# Fitting a nanobody to an ArsR family regulator

The surface covered by this nanobody combines stretches of helix, a patch of β-sheet and the loops between them. It mixes small residues with hydrophobic and charged side chains, and belongs to an ArsR family transcriptional regulator from Rhodobacterales.

Target sequence: MKENAAQAAAFLKVLAHEGRLMILCHLGAGERSVGELEALLDMRQAAVSQMLARLREEGFVKTRRDGKTIYYALNDGKAAHVIELLYSLFCEPDH

Starting nanobody: QVQLQESGGGLVQAGGSLRLSCAVSGIRSYTGNMYWYRQAPGKQRELVAIIRANDNTEYADSAKGRFTISRDNTKNTVYLQMDNLKPEDTAVYYCNAEWFLRDYWGQGTQVTVSS

Modelled complex:
Amino acid sequence: MKENAAQAAAFLKVLAHEGRLMILCHLGAGERSVGELEALLDMRQAAVSQMLARLREEGFVKTRRDGKTIYYALNDGKAAHVIELLYSLFCEPDH
Amino acid sequence: QVQLQESGGGLVQAGGSLRLSCAVSGIRSYTGNMYWYRQAPGKQRELVAIIRANDNTEYADSAKGRFTISRDNTKNTVYLQMDNLKPEDTAVYYCNAEWFLRDYWGQGTQVTVSS
């Protein structure tokens, strides 16, 4: 019980960041490059890259290279499930 | 509850054109990957076209130069424009979507191309 709660809390701490949440929400719809995420979030490349690095370190995203472009995608089913729930509660609350 | 509904199928003469639609419901705006598959009688379902979340498109060899996938995010709808249709294009066409690592499928729409 105590070890499981600590693990869940650590998981939630990674998600407790507006920018990282927005990245994960956009990745729910499929893989995206850093440039696509910059445009979607209206943020600088350095900020997006830093947030992606944190998510990748924690195992929440994975990468795929297509030529010179690196794409990020959701990697973790637990994260996908949690972010989908948050999306339904805050972005589409009536259904 | 993401739901997909295909429309636009029908009977057409060889050389003709059809535009298939895939309407997405159950969410306000769907901008993810969308796929068109088809399945002819007695054959396995095969991929026809992809439009990715970044709007890049990919086509099966059998569709290149004749089919165009596109989307209208204001209508939450993905299209497959099929030109220069051939009898071998006869199949049930399905759209497919991924949403938070889950797959969703439509019911399919019949396309029949007569010679």

Residues are numbered sequentially along each chain, not by an antibody scheme. Every structure and every effect on binding described here came from a computer model, not from measurement.

In each trial, a script made two substitutions in the binding loops (CDRs) of the best design so far, called the template. The first template was the starting nanobody, which could not be placed on the target with confidence, so its residues had no reliable contacts.

## Trial 1: G26L + F100R

Flexible Gly26 in CDR1 became leucine, and aromatic Phe100 in CDR3 became a positively charged arginine. The variant was predicted to bind more weakly. Its placement was also uncertain, so contacts could not explain why.

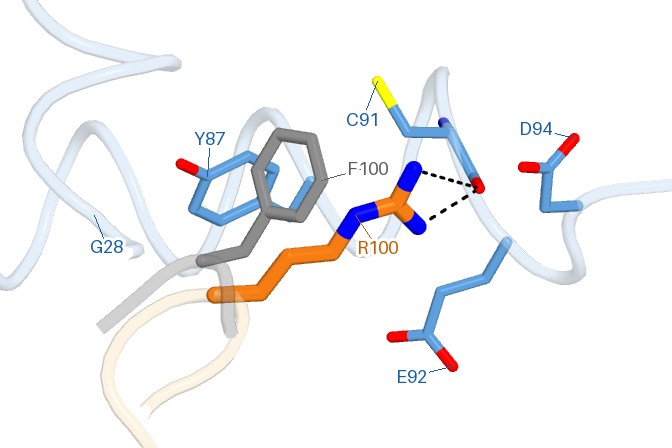
F100R near target Gly28, Tyr87 and Glu92, with the old binder overlaid on the new pose, the old side chain in gray, the new in orange and target residues in blue. In every panel, a dashed line is a polar contact in that particular model; the discussion ignores those that don't recur across predictions.

## Trial 2: N54G + W99F

Asn54 in CDR2 lost its side chain, while Trp99 in CDR3 became a smaller aromatic. The pair was predicted to be harmless but brought neither a gain nor a clear binding mode, and the template stayed.

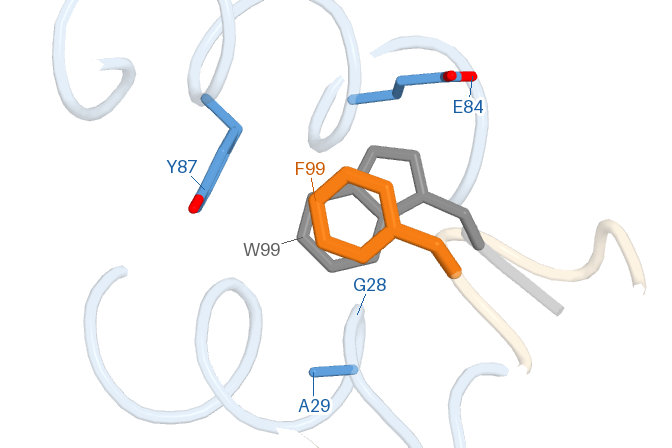
W99F beside target Gly28, Ala29, Glu84 and Tyr87.

## Trial 3: S29D + R102F

Aspartate replaced Ser29 in CDR1 and phenylalanine replaced Arg102 in CDR3, both lowering the nanobody's net charge. This was expected to hurt. Without a dependable pose, the cause remained open.

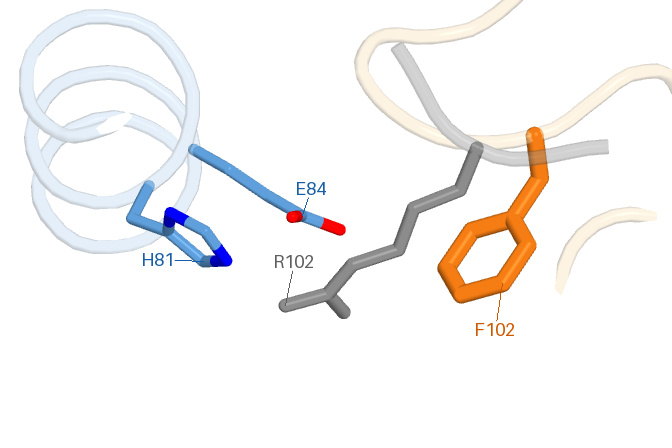
R102F beside target His81 and Glu84.

## Trial 4: N54S + R102K

Serine kept binder position 54 polar, and lysine kept position 102 positive. Predicted binding was essentially unchanged. The nanobody still had no settled position, and neither substitution was kept.

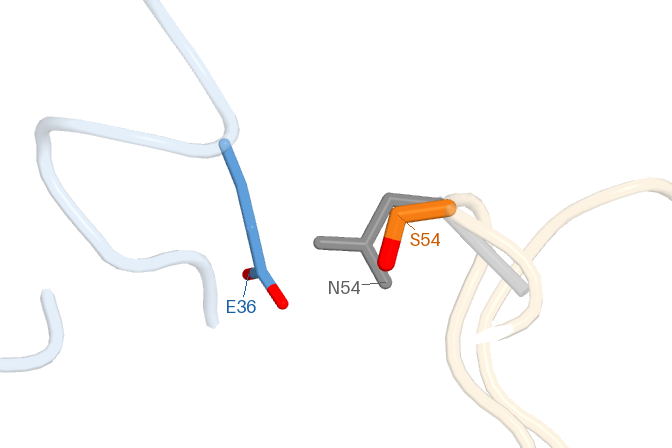
N54S near target Glu36, with the old binder overlaid on the new pose.

## Trial 5: F100Y + R102N

Within CDR3, Phe100 gained a hydroxyl group and Arg102 gave way to a short, neutral amide. The combination was predicted to be harmful. Like trial 3, it removed the positive charge at 102, but there were no trustworthy contacts to support that explanation.

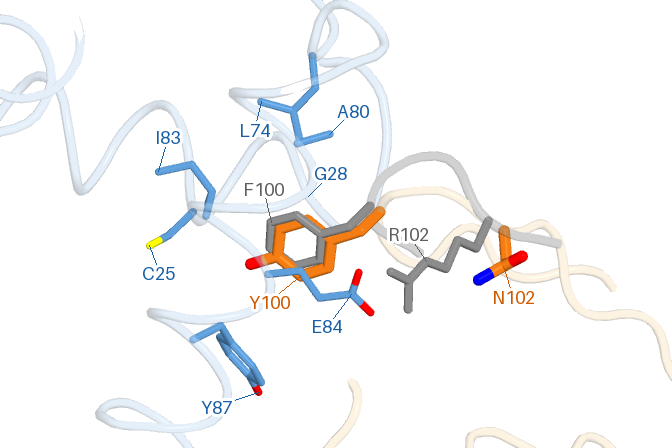
F100Y + R102N among target residues including Gly28, Leu74, Ile83, Glu84 and Tyr87.

## Trial 6: N33L + N56I

Two polar residues, Asn33 in CDR1 and Asn56 in CDR2, became branched and hydrophobic. The modelled interface improved, and this design became the template.

The nanobody now had a defined pose. Its Leu33 formed a backbone-to-backbone hydrogen bond with target Ala29 and lay against target Glu31, while Ile56 made no consistent contact. Leucine may have helped seat the backbone against the target, although the two substitutions were not tested separately.

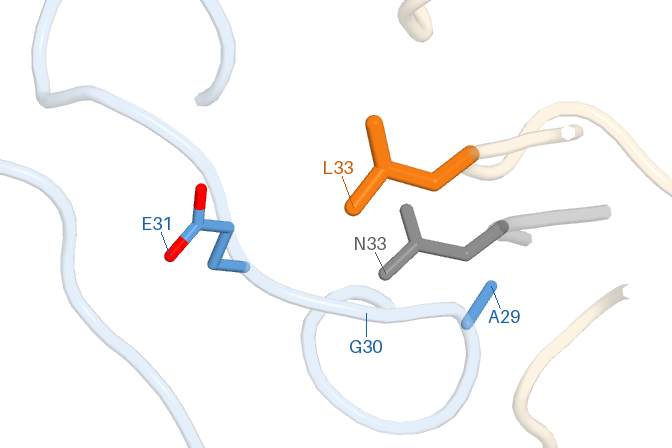
N33L beside target Ala29, Gly30 and Glu31.

## Trial 7: Y30F + F100R

Tyr30 in CDR1, which rested on target Ala29 and hydrogen-bonded to its backbone, lost its hydroxyl. Arginine replaced Phe100, which had a backbone hydrogen bond with target Gly28 and nestled among target Gly28, Leu74, Ala80, Ile83 and Glu84.

The modelled interface deteriorated sharply, and the pose became uncertain. That largely nonpolar patch probably suited a ring better than a charge, though losing the tyrosine's hydrogen bond may also have mattered.

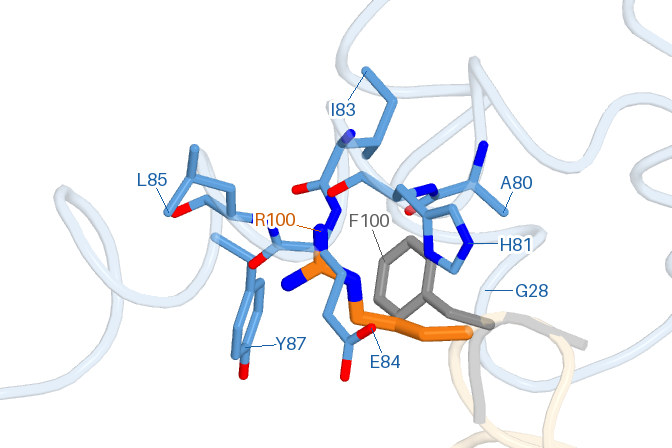
F100R overlaid on the earlier design's pose, near target Gly28, Ala80, Ile83, Glu84 and Tyr87.

## Trial 8: T31N + L101K

Thr31 in CDR1, which only grazed target Arg32, became asparagine. Leu101 in CDR3, which leaned on target Leu74 and Ala80, became lysine. The result was predicted to bind more tightly, and both substitutions were carried forward.

Binder Asn31 hydrogen-bonded to target Arg32. Lys101 kept leucine's packing partners, reached target Asp76 and hydrogen-bonded to the backbone of target Leu74. Lysine has a nonpolar stem and a charged tip, which plausibly suited this mixed site despite the like charge of target Lys62 nearby. Elsewhere, binder Glu98 gained contact with target Gly30, and Phe100 with target Tyr87.

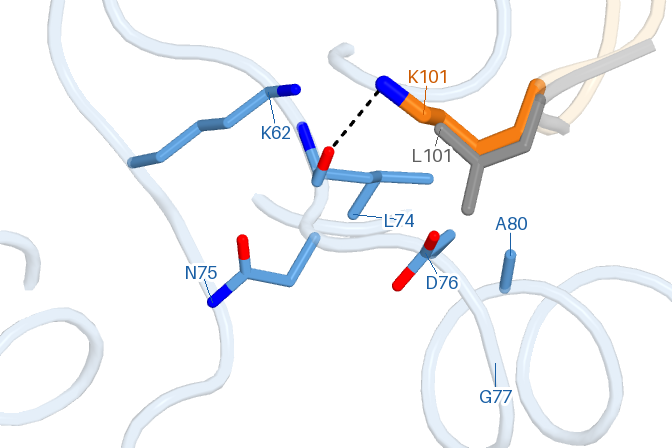
L101K among target residues including Lys62, Leu74, Asp76 and Ala80.

## Trial 9: E58T + F100A

Threonine replaced Glu58 in CDR2, which just brushed target Tyr71. Alanine replaced Phe100, removing the ring from among target Gly28, Leu74, Ile83, Glu84 and Tyr87. These changes were expected to hurt badly, and no reliable pose remained. Lost ring packing was the likelier cause, given how little Glu58 touched.

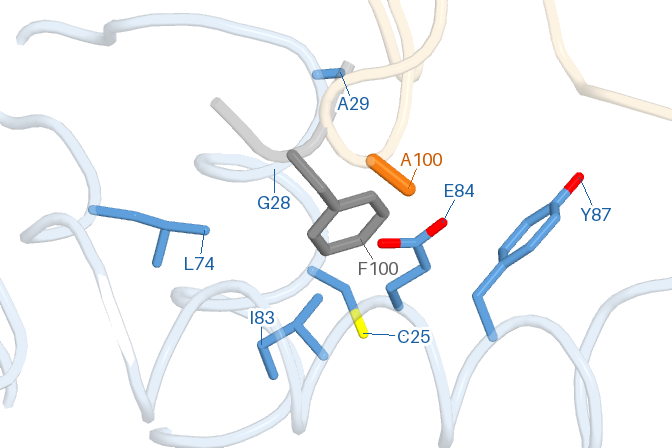
F100A with target residues including Gly28, Leu74, Ile83, Glu84 and Tyr87.

## Trial 10: L33R + W99L

Binder Leu33, backbone-bonded to target Ala29, became arginine. Trp99, which covered target Gly28, Ala29 and Tyr87, became leucine. This variant was predicted to bind far more weakly and could not be placed with confidence. Leucine may have been too small to replace the broad indole ring, or arginine may have disturbed the backbone pairing.

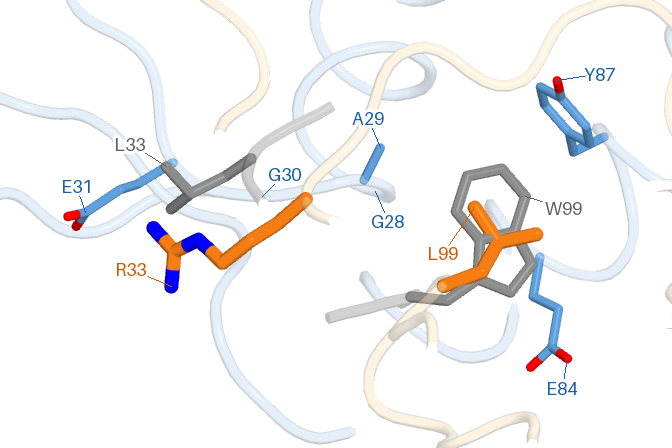
L33R + W99L near target Gly28, Ala29, Gly30, Glu31 and Tyr87.

## Trial 11: A53I + F100L

Ala53 in CDR2, in contact with target Leu40, grew to isoleucine. Phe100, in its patch around target Leu74 and Ile83, became leucine. The pair was predicted to be very harmful, leaving no clear binding mode. Hydrophobicity alone may not have sufficed at position 100, or isoleucine may have crowded target Leu40.

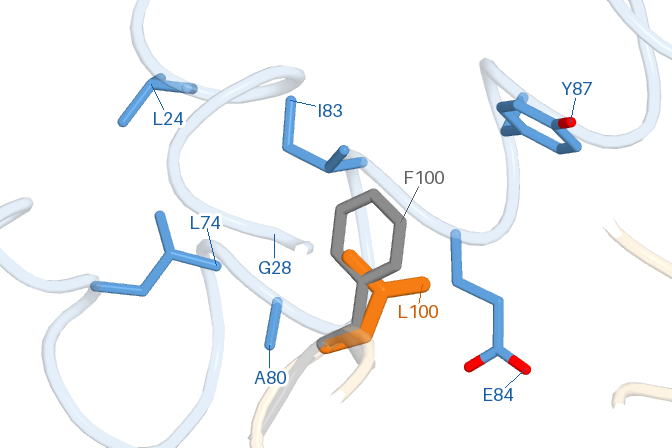
F100L among target residues including Leu24, Gly28, Leu74, Ile83 and Tyr87.

## Trial 12: Y30W + W99I

Binder Tyr30 became the larger tryptophan, and Trp99 became the smaller isoleucine. Both old rings had touched target Ala29, with Trp99 also reaching target Gly28 and Tyr87. The modelled interface deteriorated severely and lost its defined pose. As in trial 10, an aliphatic residue was perhaps a poor substitute for the flat ring at 99, although extra bulk at 30 could have contributed.

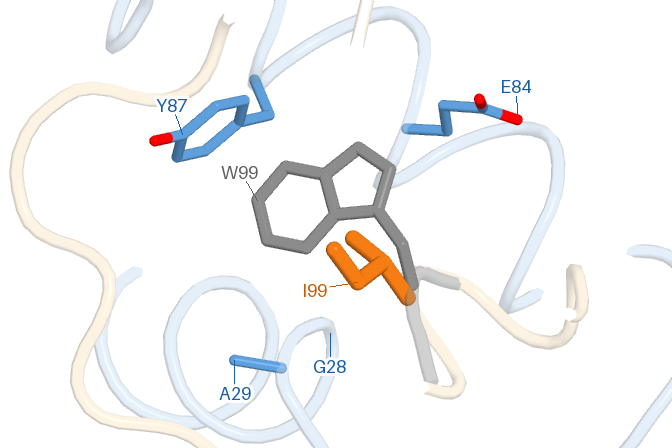
W99I beside target Gly28, Ala29, Glu84 and Tyr87.

## Trial 13: R52A + F100A

Arg52 in CDR2 formed a salt bridge with target Glu31 and lay against target Glu36 and Tyr71, close to the like-charged target Arg64. It was cut back to alanine, as was Phe100 in its nonpolar patch. Much weaker binding was predicted, with no dependable placement. Stripping well-connected side chains from two loops at once probably left too little to hold the complex together.

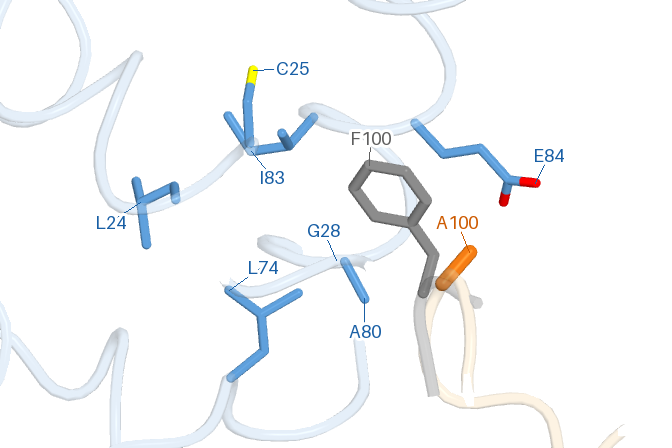
F100A overlaid on the earlier design's pose, near target Gly28, Leu74, Ile83 and Glu84.

## Trial 14: Y30L + R52A

Binder Arg52, the partner of target Glu31, again became alanine, while leucine replaced Tyr30 over target Ala29. This too was expected to hurt greatly. The pose became unreliable even with Phe100 intact, which was consistent with an important salt bridge, though Y30L could have shared the blame.

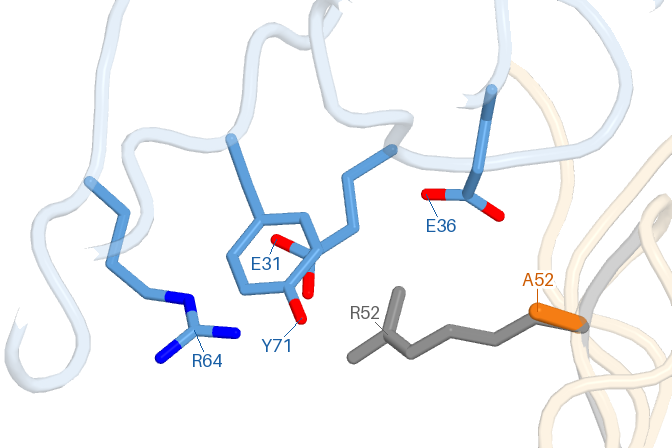
R52A overlaid on the earlier design's pose, near target Glu31, Glu36, Arg64 and Tyr71.

## Trial 15: L33F + N54W

Aromatic residues replaced binder Leu33, with its backbone bond to target Ala29, and Asn54, which scarcely reached target Glu36. The substitutions were predicted to be strongly harmful, and the nanobody's position was no longer clear. Either ring may have been too bulky to let the backbones approach, but no contacts were available to confirm it.

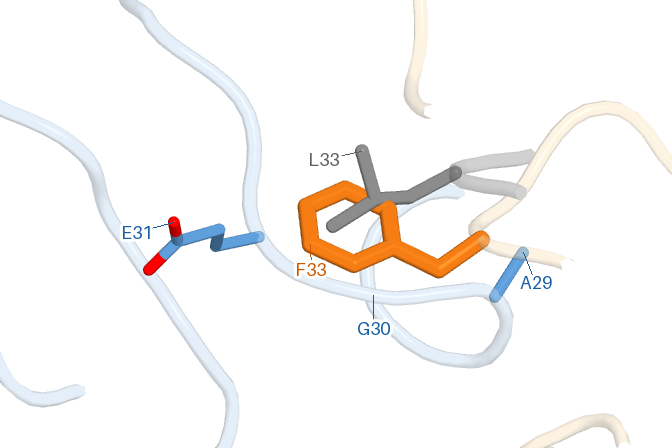
L33F beside target Ala29, Gly30 and Glu31.

## Trial 16: Y30M + M34V

In CDR1, methionine replaced Tyr30, removing the ring and hydroxyl that engaged target Ala29. Valine replaced Met34, which had no persistent target contact. The design was predicted to bind far more tightly and became the template.

Met30 settled against target His26 and made a backbone hydrogen bond to target Arg32, while Val34 still had no steady contact. Binder Arg28 lost its packing against target Pro93, and Glu98 its packing against target Gly30. The earlier hydrogen bond from Asn31 to target Arg32 gave way to a backbone one. Flexible methionine may have let CDR1 sit better, or valine may have reshaped the loop from within. The contacts alone did not explain so large a gain.

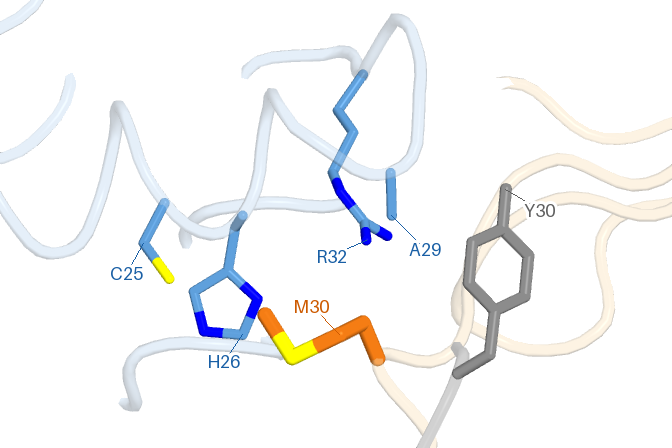
Y30M near target Cys25, His26, Ala29 and Arg32, with the old binder overlaid on the new pose.

## Trial 17: A53R + E98G

Binder Ala53, tucked against target Glu36 and Leu40, became arginine. Glu98 in CDR3, which skimmed target Gly28, Ala29 and Gly30, became glycine. The modelled interface deteriorated markedly, and no convincing pose survived. Arginine may not have fitted where a methyl group sat, even beside a glutamate, and glycine may have loosened CDR3.

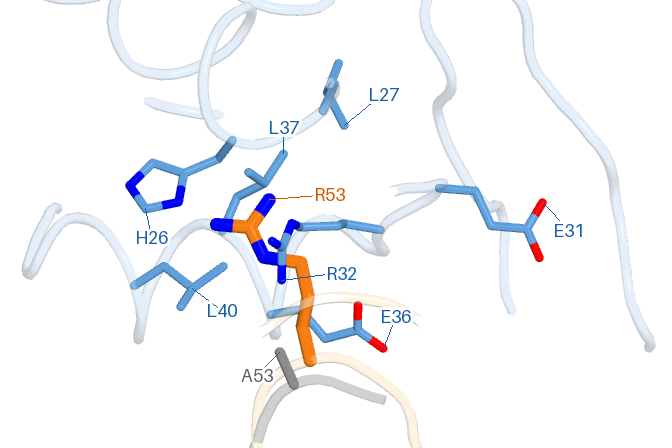
A53R overlaid on the earlier design's pose, near target Glu31, Arg32, Glu36 and Leu40.

## The final design: Y30M + T31N + N33L + M34V + N56I + L101K

The best design came from trial 16 and included the substitutions from trials 6 and 8. It was predicted to bind far more tightly than the start, with moderate confidence in the modelled interface.

Final nanobody: QVQLQESGGGLVQAGGSLRLSCAVSGIRSMNGLVYWYRQAPGKQRELVAIIRANDITEYADSAKGRFTISRDNTKNTVYLQMDNLKPEDTAVYYCNAEWFKRDYWGQGTQVTVSS

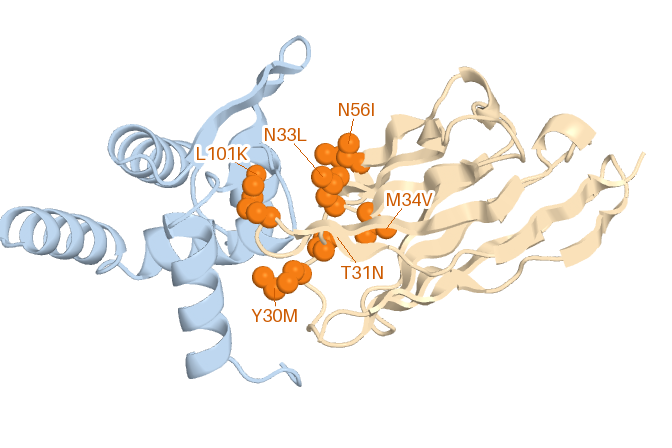
The final complex, with the target in pale blue, the binder in pale orange and side chains that differ from the start as orange spheres.

## What this target wants from a binder

Because substitutions always came in pairs, preferences at single positions are inferences.

In CDR3, the predictions favored two aromatics followed by two positive charges. Trp99 covered target Gly28, Ala29 and Tyr87, while Phe100 occupied the patch around target Leu74 and Ile83. In the final model, Lys101 and Arg102 formed salt bridges with target Asp76 and Glu84, respectively.

In CDR1, they favored flexible, nonpolar Met30 together with Val34, polar Asn31 and medium-sized, hydrophobic Leu33. This loop relied on backbone hydrogen bonds to target Ala29 and Arg32. In CDR2, they favored a positive Arg52 facing target Glu31 and a small Ala53 against target Leu40, with Ile56 resting on target Glu36.

The changes to avoid, according to the predictions, were replacing Phe100, making position 99 aliphatic, truncating Arg52, removing the charge at 102, and putting larger side chains in place of Leu33 or Ala53.